# Designing a minibinder for a Wphvirus single-stranded DNA binding protein

The target is a single-stranded DNA binding protein from Wphvirus, possibly just one domain of it. The site is a face of beta strands and their neighboring loops, offering aromatic, polar and charged groups.

Target sequence: MDKLISVVSNGEHGADKDKLNVEYYGNEDRVKFTVIEDIGNTFPYEKSTKLSYKQLEKFIYKLTKTTEKFREKLDDDTVSNGYISVKERFVKKNSRASLSVWASGGEIGIAVNPDNATCAVMFMTVDKAEDLTMQLIELAELLEGGN

Starting binder, 82 residues: MEELRKLLSKIENAKITINEDEKGNYIVIIDLSKLDIPIRQKIKRLQDIQELVIKELKKSGEFEWYAEQGPDDVIFHLEKIN

A model of the two together, with the target as the first chain:
Amino acid sequence: MDKLISVVSNGEHGADKDKLNVEYYGNEDRVKFTVIEDIGNTFPYEKSTKLSYKQLEKFIYKLTKTTEKFREKLDDDTVSNGYISVKERFVKKNSRASLSVWASGGEIGIAVNPDNATCAVMFMTVDKAEDLTMQLIELAELLEGGN
Amino acid sequence: MEELRKLLSKIENAKITINEDEKGNYIVIIDLSKLDIPIRQKIKRLQDIQELVIKELKKSGEFEWYAEQGPDDVIFHLEKIN
């Protein structure tokens, strides 16, 4: 059974439709992360990268640490300390991609840097990031060698 | 690398850090943290800078590379092609 997780940005602009989609197709054994920037564009701008199960686990760990650190610092003046990126690679023959997560400016940011192209970025509240984390954990459990 | 350094030198209001290792690999940090504008505008500017840097990296073919976008910086990891 295919799985889709979708997070819509809160946006600082009234029509912010930026989103993150996480897609699993059972026969590919890969999870596709797509960041879609739709603010102020006539055509939506989107970038994606695929993670293996192991890379998904690493991203979940980094997202968890970022959101925990951010939650701990909400009543502190230093909100940007959760900057983390996924270091595991999606190997294309000539280049690597990355999936980054950080906390800054009161928000959790996620960026996809695909192979050979400029990134796409979206932002979410810490509440949405925590919900995303729980959904990704459920997805990872589904992938853990047999559902 | 010479052309990339020229390109980077033209970027205003950015702290550019270029670290080279003994194998000719580089870490290039383009940091806008001192620019007093909203984070979304910093991101947009960093995306524009990435377009220019990526164009140069593709032109030279000297490195395999990947980038990491942060809230007010982007880090390029350049690995020399042997």

The binder meets this site mainly through its second helix and third strand. All structures and binding effects here are computed rather than measured, and may be mistaken. Each trial mutates the parent sequence, meaning the best design so far. Mutated residues are always the binder's, and the partners they touch are the target's.

## Trial 1: Glu51Tyr + Ile54Val + Tyr66Leu + Pro71Ala

Glu51 hydrogen-bonds to target Thr118, Ile54 rests on Ala117 and Thr118, Tyr66 on Arg96, and Pro71 on Trp102 and Ser104. Is this set an upgrade?

No, a large predicted downgrade. The binder cannot be placed reliably, perhaps because three packing side chains shrink together.

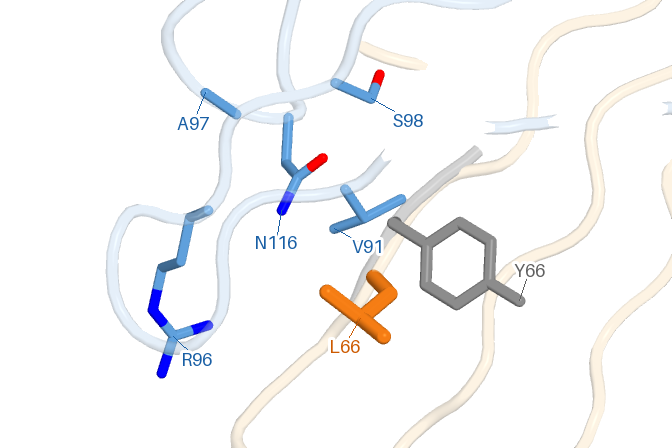
Tyr66Leu near target Arg96 and Ser98, with the old side chain gray, the new one orange and target residues blue. Throughout, dashed lines are the polar contacts of just the one model drawn; a bond that most other predictions lack is treated as absent in the text.

## Trial 2: Ile39Tyr + Ile43Trp + Glu68Val + Gly70Met

Ile39 lies against target Phe123 and Ile43 against Val121. Glu68 grazes Ser98, Ser100 and Asn113, and Gly70 grazes Trp102. Does this make a better or a worse binder?

A far worse one, by prediction, with no dependable docking. The added bulk may crowd the interface.

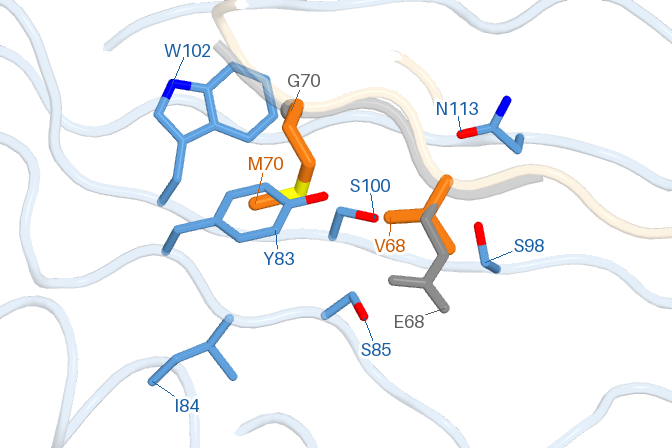
Glu68Val + Gly70Met, overlaid on the parent's pose, near target Ser100 and Trp102.

## Trial 3: Ile39Pro + Gln47Lys + Glu51Asp + Trp65Phe

Ile39 touches target Phe123, and Trp65 touches Asn116. Gln47 hydrogen-bonds to Glu37 and the Cys119 backbone, and Glu51 to Thr118. Good idea or bad idea for binding?

Good idea: predicted affinity rises, and this becomes the parent sequence. Lys47 forms a salt bridge with Glu37, Asp51 keeps the Thr118 bond, Phe65 pairs backbones with Asn116, and Pro39 meets Gly105. Hydrogen bonds from binder Gln50 and Ala67 are lost. Charge and backbone pairing plausibly outweigh that, though no mutation is isolated.

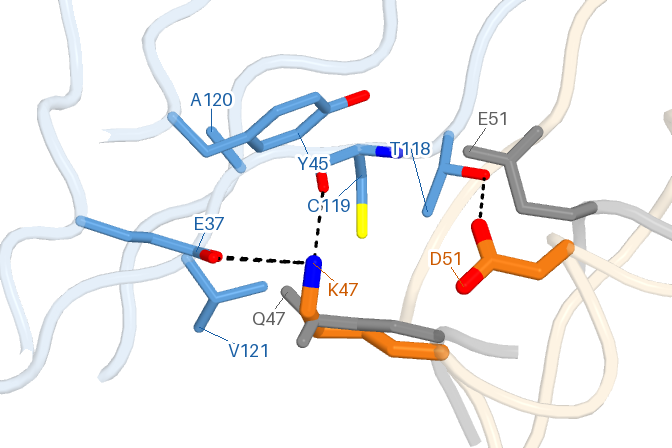
Gln47Lys + Glu51Asp near target Glu37 and Thr118.

## Trial 4: Gln50Met + Glu64Asp + Glu68Pro + Asp73Glu

Gln50 hydrogen-bonds to the target's Cys119 backbone, Glu68 touches Val91, and Glu64 and Asp73 pair with Arg96 and Arg89. Is this an upgrade?

No, a steep predicted downgrade. The salt bridges survive, but Met50 cannot make the Cys119 bond, and Pro68, now against Arg89, may distort its strand.

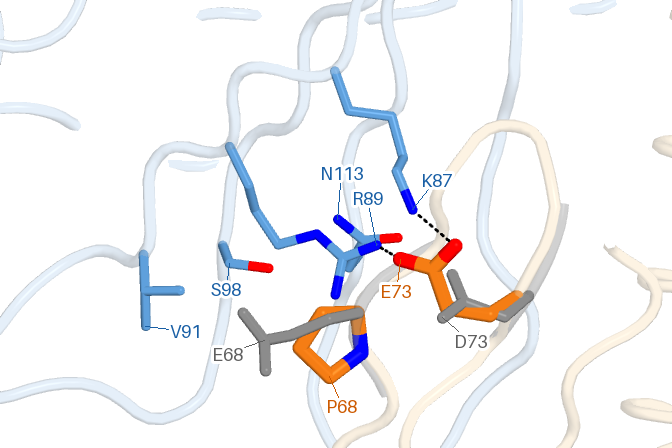
Glu68Pro + Asp73Glu near target Lys87, Arg89 and Val91.

## Trial 5: Gln50Arg + Lys58Arg + Pro71Ser + Asp72Glu

Gln50 and Lys58 bond to the target backbone at Cys119 and Asn116. Pro71 touches Lys87 and Trp102, and Asp72 pairs with Lys87. Better binder or worse?

Much worse, as modelled. Its position is uncertain, so contacts cannot explain the drop.

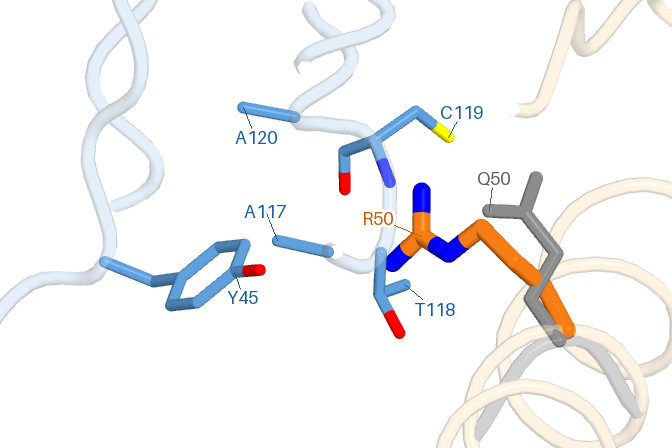
Gln50Arg, overlaid on the parent's pose, near target Thr118 and Cys119.

## Trial 6: Gln50Tyr + Glu64Trp + Phe65Ser + Glu68Phe

Gln50 bonds to target Cys119, Glu64 pairs with Arg96, Phe65 lies along Asn116, and Glu68 touches Val91. Is this a good idea for binding?

Bad idea: predicted binding falls sharply. Tyr50 bonds to the Ala117 backbone instead, Ser65 bonds to Asn116, and Phe68 covers Val91 and Ser98. Trp64 touches Arg96 without balancing its charge, one possible cost.

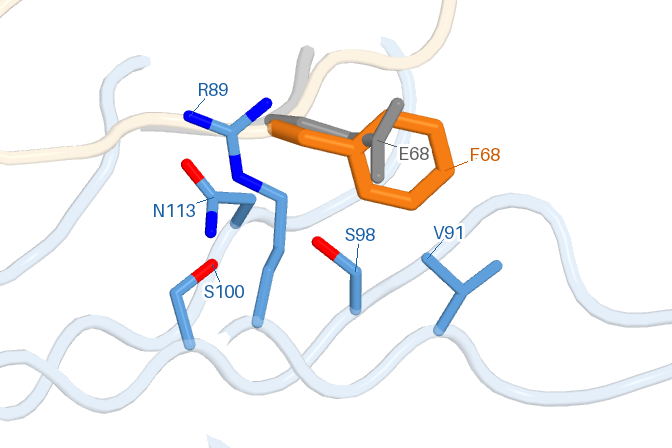
Glu68Phe near target Val91 and Ser98.

## Trial 7: Pro71Lys

Pro71 sits in a loop against target Lys87 and Trp102. Is lysine an upgrade?

Yes, a predicted upgrade, and it joins the parent sequence. Lys71 lies across Ser85, Trp102 and Ser104 and hydrogen-bonds to Ser85, while its backbone bonds to Glu88. A flexible chain with a polar tip probably suits this mixed surface, and lysine has the backbone NH that proline lacks.

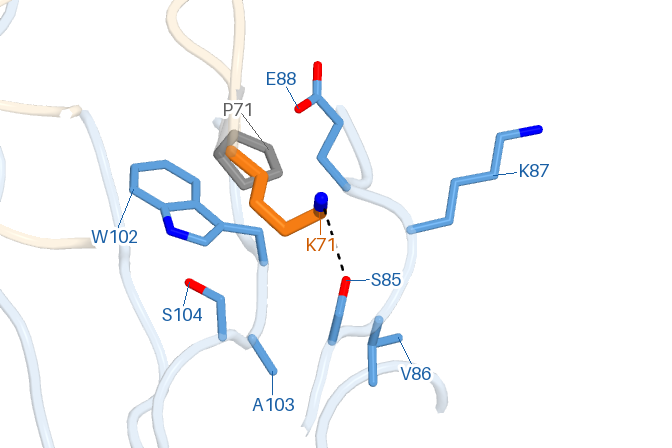
Pro71Lys near target Ser85, Glu88 and Trp102.

## Trial 8: Lys47Arg + Phe65Thr + Ala67His + Glu79Asn

Lys47 and Glu79 form salt bridges with target Glu37 and Arg96. Phe65 pairs with Asn116, and Ala67 brushes Asn113 and Pro114. Does the binder get better or worse?

Far worse in the prediction, with no settled placement. Removing the charge at 79 or enlarging 67 could contribute.

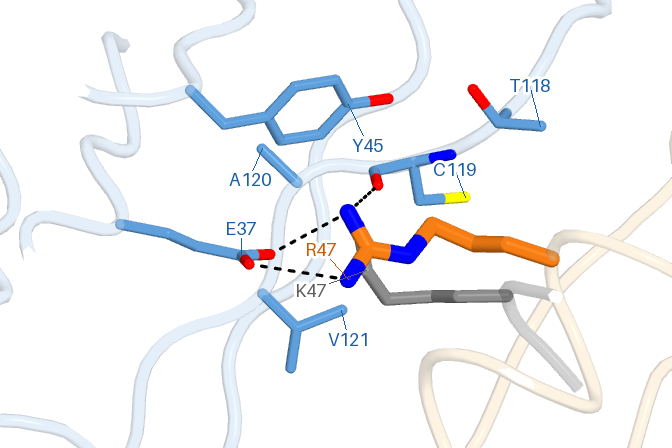
Lys47Arg near target Glu37 and Cys119.

## Trial 9: Thr17Ile + Glu64Asp + Ala67Pro + Lys71Pro

Thr17 has no lasting target contact. Glu64 pairs with Arg96, Ala67 brushes Asn113 and Pro114, and Lys71 bonds to Ser85 and Glu88. Good idea or bad?

Neither, really: predicted binding holds steady, and the parent sequence stays. Pro67 gains packing on Cys119, perhaps offsetting the bonds lost at 64 and 71.

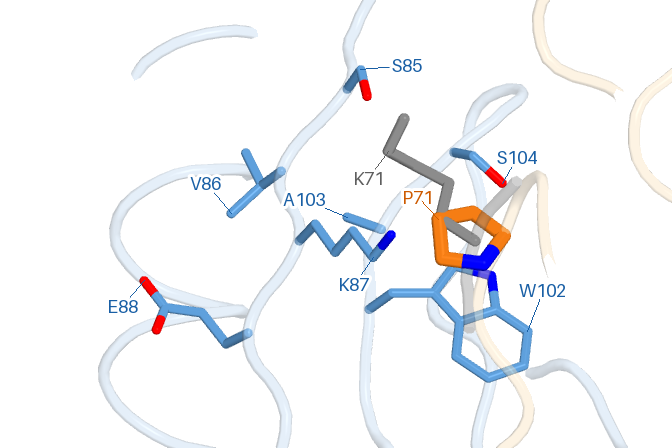
Lys71Pro near target Ser85, Glu88 and Trp102.

## Trial 10: Lys71Trp

Lys71 spans target Trp102 and bonds to Ser85 and Glu88. Is tryptophan an upgrade?

No, a major predicted downgrade. Trp71 touches Trp102, Gly105 and Phe123 and bonds to Ser104, but lysine's bonds vanish, as does binder Arg40's salt bridge to Asp16. Since proline is tolerated without lysine's bonds, the large ring may be disturbing the wider fit.

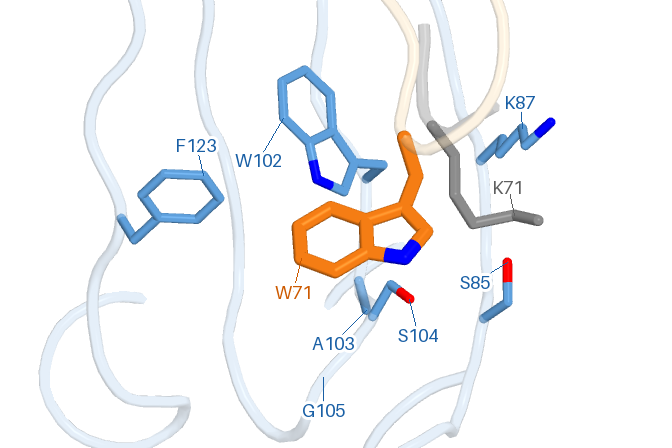
Lys71Trp near target Trp102, Ser104 and Phe123.

## Trial 11: Tyr66Phe + Glu68Gln + Asp72Glu + Asp73Arg

Tyr66 rests on target Arg96 and Glu68 on Phe90. Asp72 has no stable partner, and Asp73 sits near the like-charged Glu88. Would this bind better or worse?

Far worse, the prediction says. Although Arg73 could in principle relieve the repulsion, no trustworthy complex emerges, and the cause is unclear.

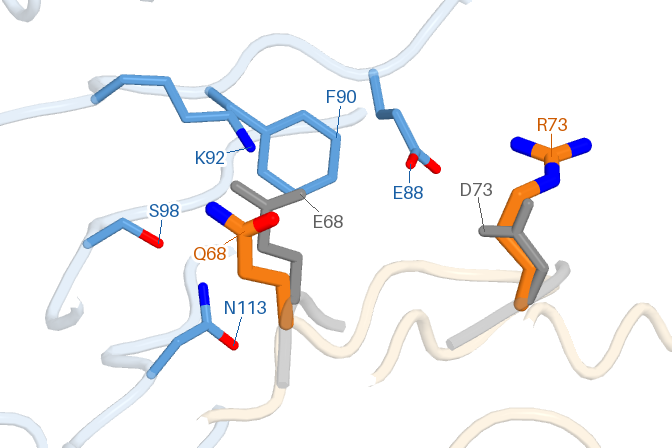
Glu68Gln + Asp73Arg, overlaid on the parent's pose, near target Glu88 and Phe90.

## Trial 12: Gln50Tyr + Glu64Lys + Glu68Arg + Lys71Pro

Gln50 bonds to target Cys119, Glu64 pairs with Arg96, Glu68 touches Phe90, and Lys71 bonds to Ser85 and Glu88. A good idea for binding?

Bad idea: modelled binding drops steeply. Tyr50 and Pro71 pack without hydrogen bonds, Lys64 leaves Arg96, and Arg68 only skims Asn113. Positive charges probably suit this basic stretch of target poorly.

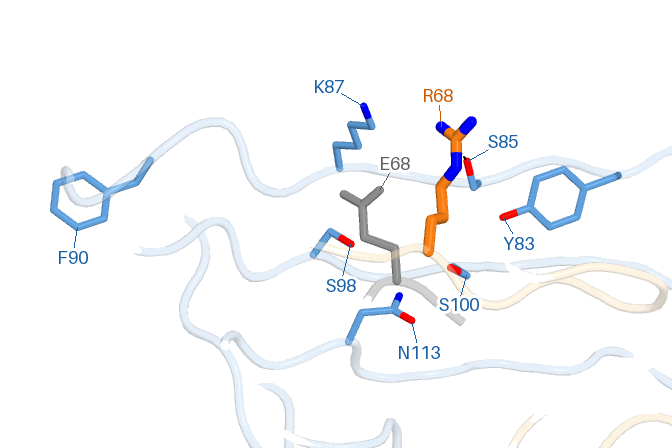
Glu68Arg near target Phe90 and Asn113.

## Trial 13: Lys47Leu + Asp51Gly + Glu64Tyr + Glu68Asp

Lys47 and Glu64 pair with target Glu37 and Arg96, Asp51 bonds to Thr118, and Glu68 touches Phe90. Is this an upgrade?

No, a large predicted downgrade, with the docking unresolved. Removing the groups behind two salt bridges and a hydrogen bond is a likely cause.

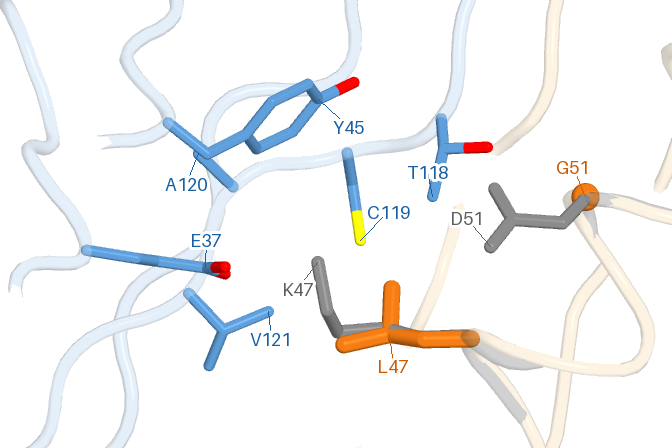
Lys47Leu + Asp51Gly, overlaid on the parent's pose, near target Glu37 and Thr118.

## Trial 14: Ile43Phe + Asp51Ser + Phe65His + Gln69Val

Ile43 nestles among target Trp102, Val121 and Phe123. Asp51 bonds to Thr118, Phe65 pairs with Asn116, and Gln69 lies over Ala111 and Cys119. Better binder or worse?

Much worse, by prediction, and its placement is doubtful. Phenylalanine may overfill the space at 43.

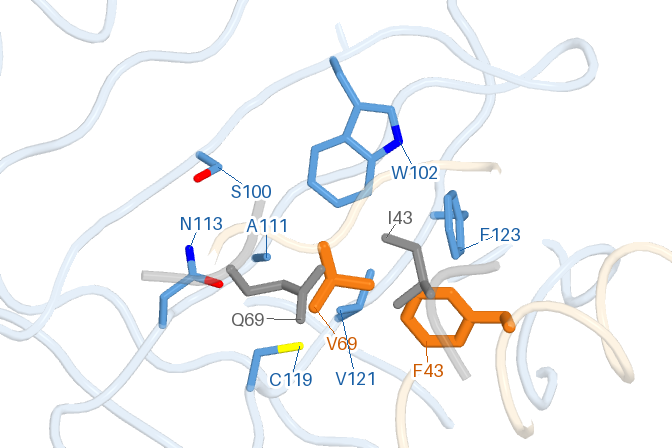
Gln69Val + Ile43Phe near target Trp102, Ala111 and Phe123.

## Trial 15: Glu64Leu + Glu68Lys + Gln69Met + Lys71Asp

Glu64 pairs with target Arg96, Glu68 touches Phe90, Gln69's backbone bonds to Ser100 and Asn113, and Lys71 bonds to Ser85 and Glu88. Good idea or bad?

Bad idea: expected binding falls a long way. Met69 keeps its backbone bonds and Asp71 holds Ser85, but the Glu88 bond and Arg96 salt bridge go, and Lys68 shifts to Val91. Losing both strand acids may matter.

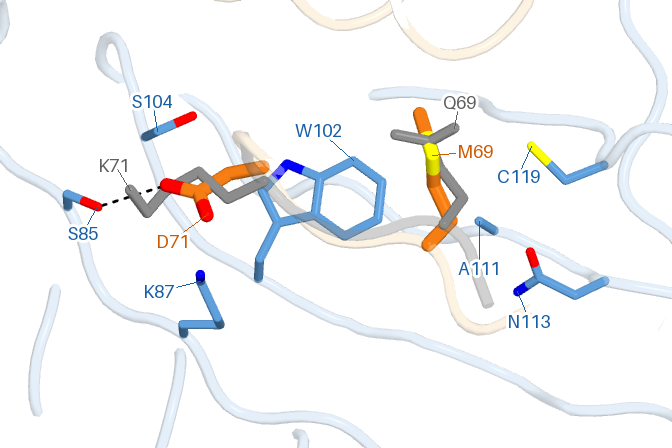
Gln69Met + Lys71Asp near target Ser85, Trp102 and Ala111.

## Trial 16: Asp48Ala + Leu52Glu + Glu64Asp + Ala67Pro

Asp48 and Leu52 make no lasting target contact. Glu64 pairs with Arg96, and Ala67 brushes Asn113 and Pro114. Is this an upgrade?

Yes, a predicted upgrade that becomes the parent sequence. Asp64 keeps the salt bridge, and Pro67 settles on Ala117 and Cys119. Proline may fill a gap that alanine leaves, though Ala48 and Glu52, still without partners, could help indirectly.

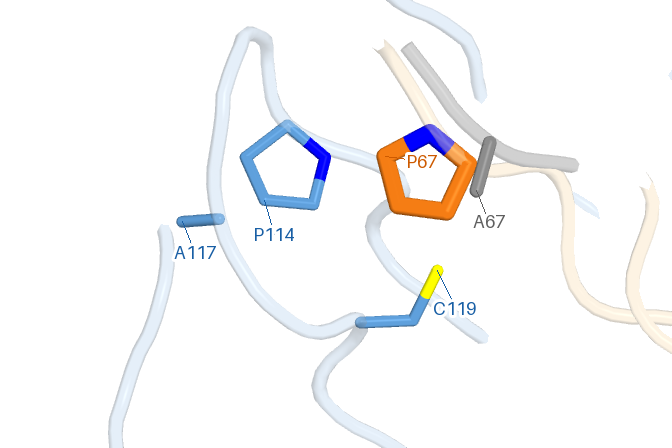
Ala67Pro near target Pro114, Ala117 and Cys119.

## Trial 17: Arg40Asp + Asp51Asn + Glu68Tyr + Glu79Asp

Arg40 pairs with target Asp16 and Glu107, Asp51 bonds to Thr118, Glu68 pairs with Lys92, and Glu79 with Arg96. Does this give a better or a worse binder?

A far worse one, as computed, with no credible docking. Asp40 would face two acids, probably repelling them.

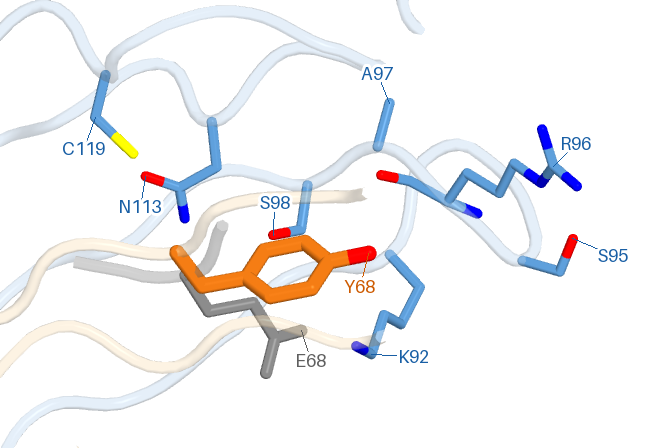
Glu68Tyr, overlaid on the parent's pose, near target Lys92 and Ser98.

## Trial 18: Pro39Ala + Arg40Gln + Ile43Leu + Glu68Arg

Pro39 touches target Ser104 and Gly105, and Ile43 touches Trp102, Val121 and Phe123. Arg40 pairs with Asp16 and Glu107, and Glu68 with Lys92. Good idea or bad?

Bad idea: predicted binding drops heavily, and the binder's position is unresolved. Neutralizing 40 and reversing the charge at 68 would forfeit their salt bridges, a plausible cause.

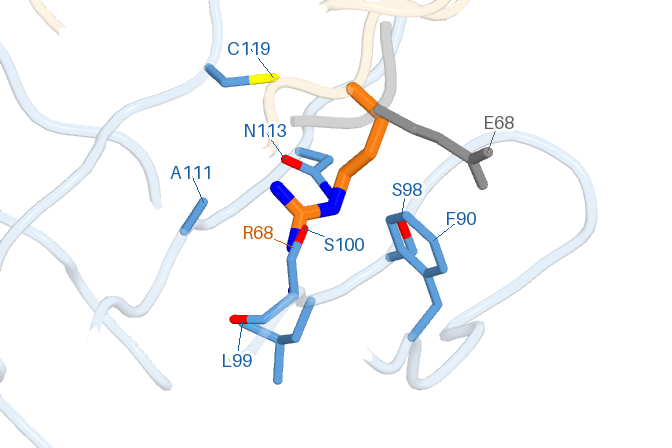
Glu68Arg, overlaid on the parent's pose, near target Phe90 and Ser98.

## What this target wants from a binder

The best design comes from trial 16 and also carries the mutations of trials 3 and 7. It is predicted to bind far better than the start, with a confidently modelled interface.

Final binder: MEELRKLLSKIENAKITINEDEKGNYIVIIDLSKLDIPPRQKIKRLKAIQDEVIKELKKSGEFDFYPEQGKDDVIFHLEKIN

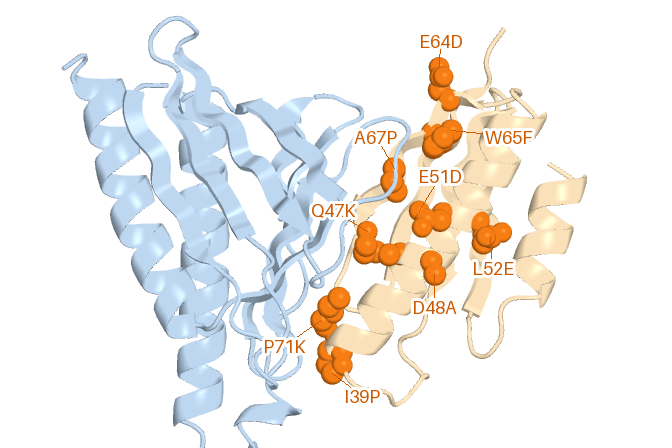
The whole final complex, target pale blue and binder pale orange, with side chains that differ from the start as orange spheres.

Most mutations come in groups, so preferences at single positions are largely inferred. The predictions favor matched charges: binder Arg40 and Lys47 facing target Asp16, Glu107 and Glu37, and acids at binder positions 64, 68 and 79 facing target Arg96 and Lys92.

They also favor compact nonpolar packing, with binder Ile43 against target Trp102, Val121 and Phe123, and binder Ile54 and Pro67 on the target's loop from Ala117 to Cys119. Binder Gln50 and Asp51 hydrogen-bond to that loop, while the backbones of binder Phe65 and Gln69 engage target Asn116, Ser100 and Asn113. At binder position 71, flexible lysine is preferred.

The predictions argue against tryptophan at 71 and, less directly, against aromatic rings at 43, replacing Gln50 or Glu68, and removing or reversing the paired charges.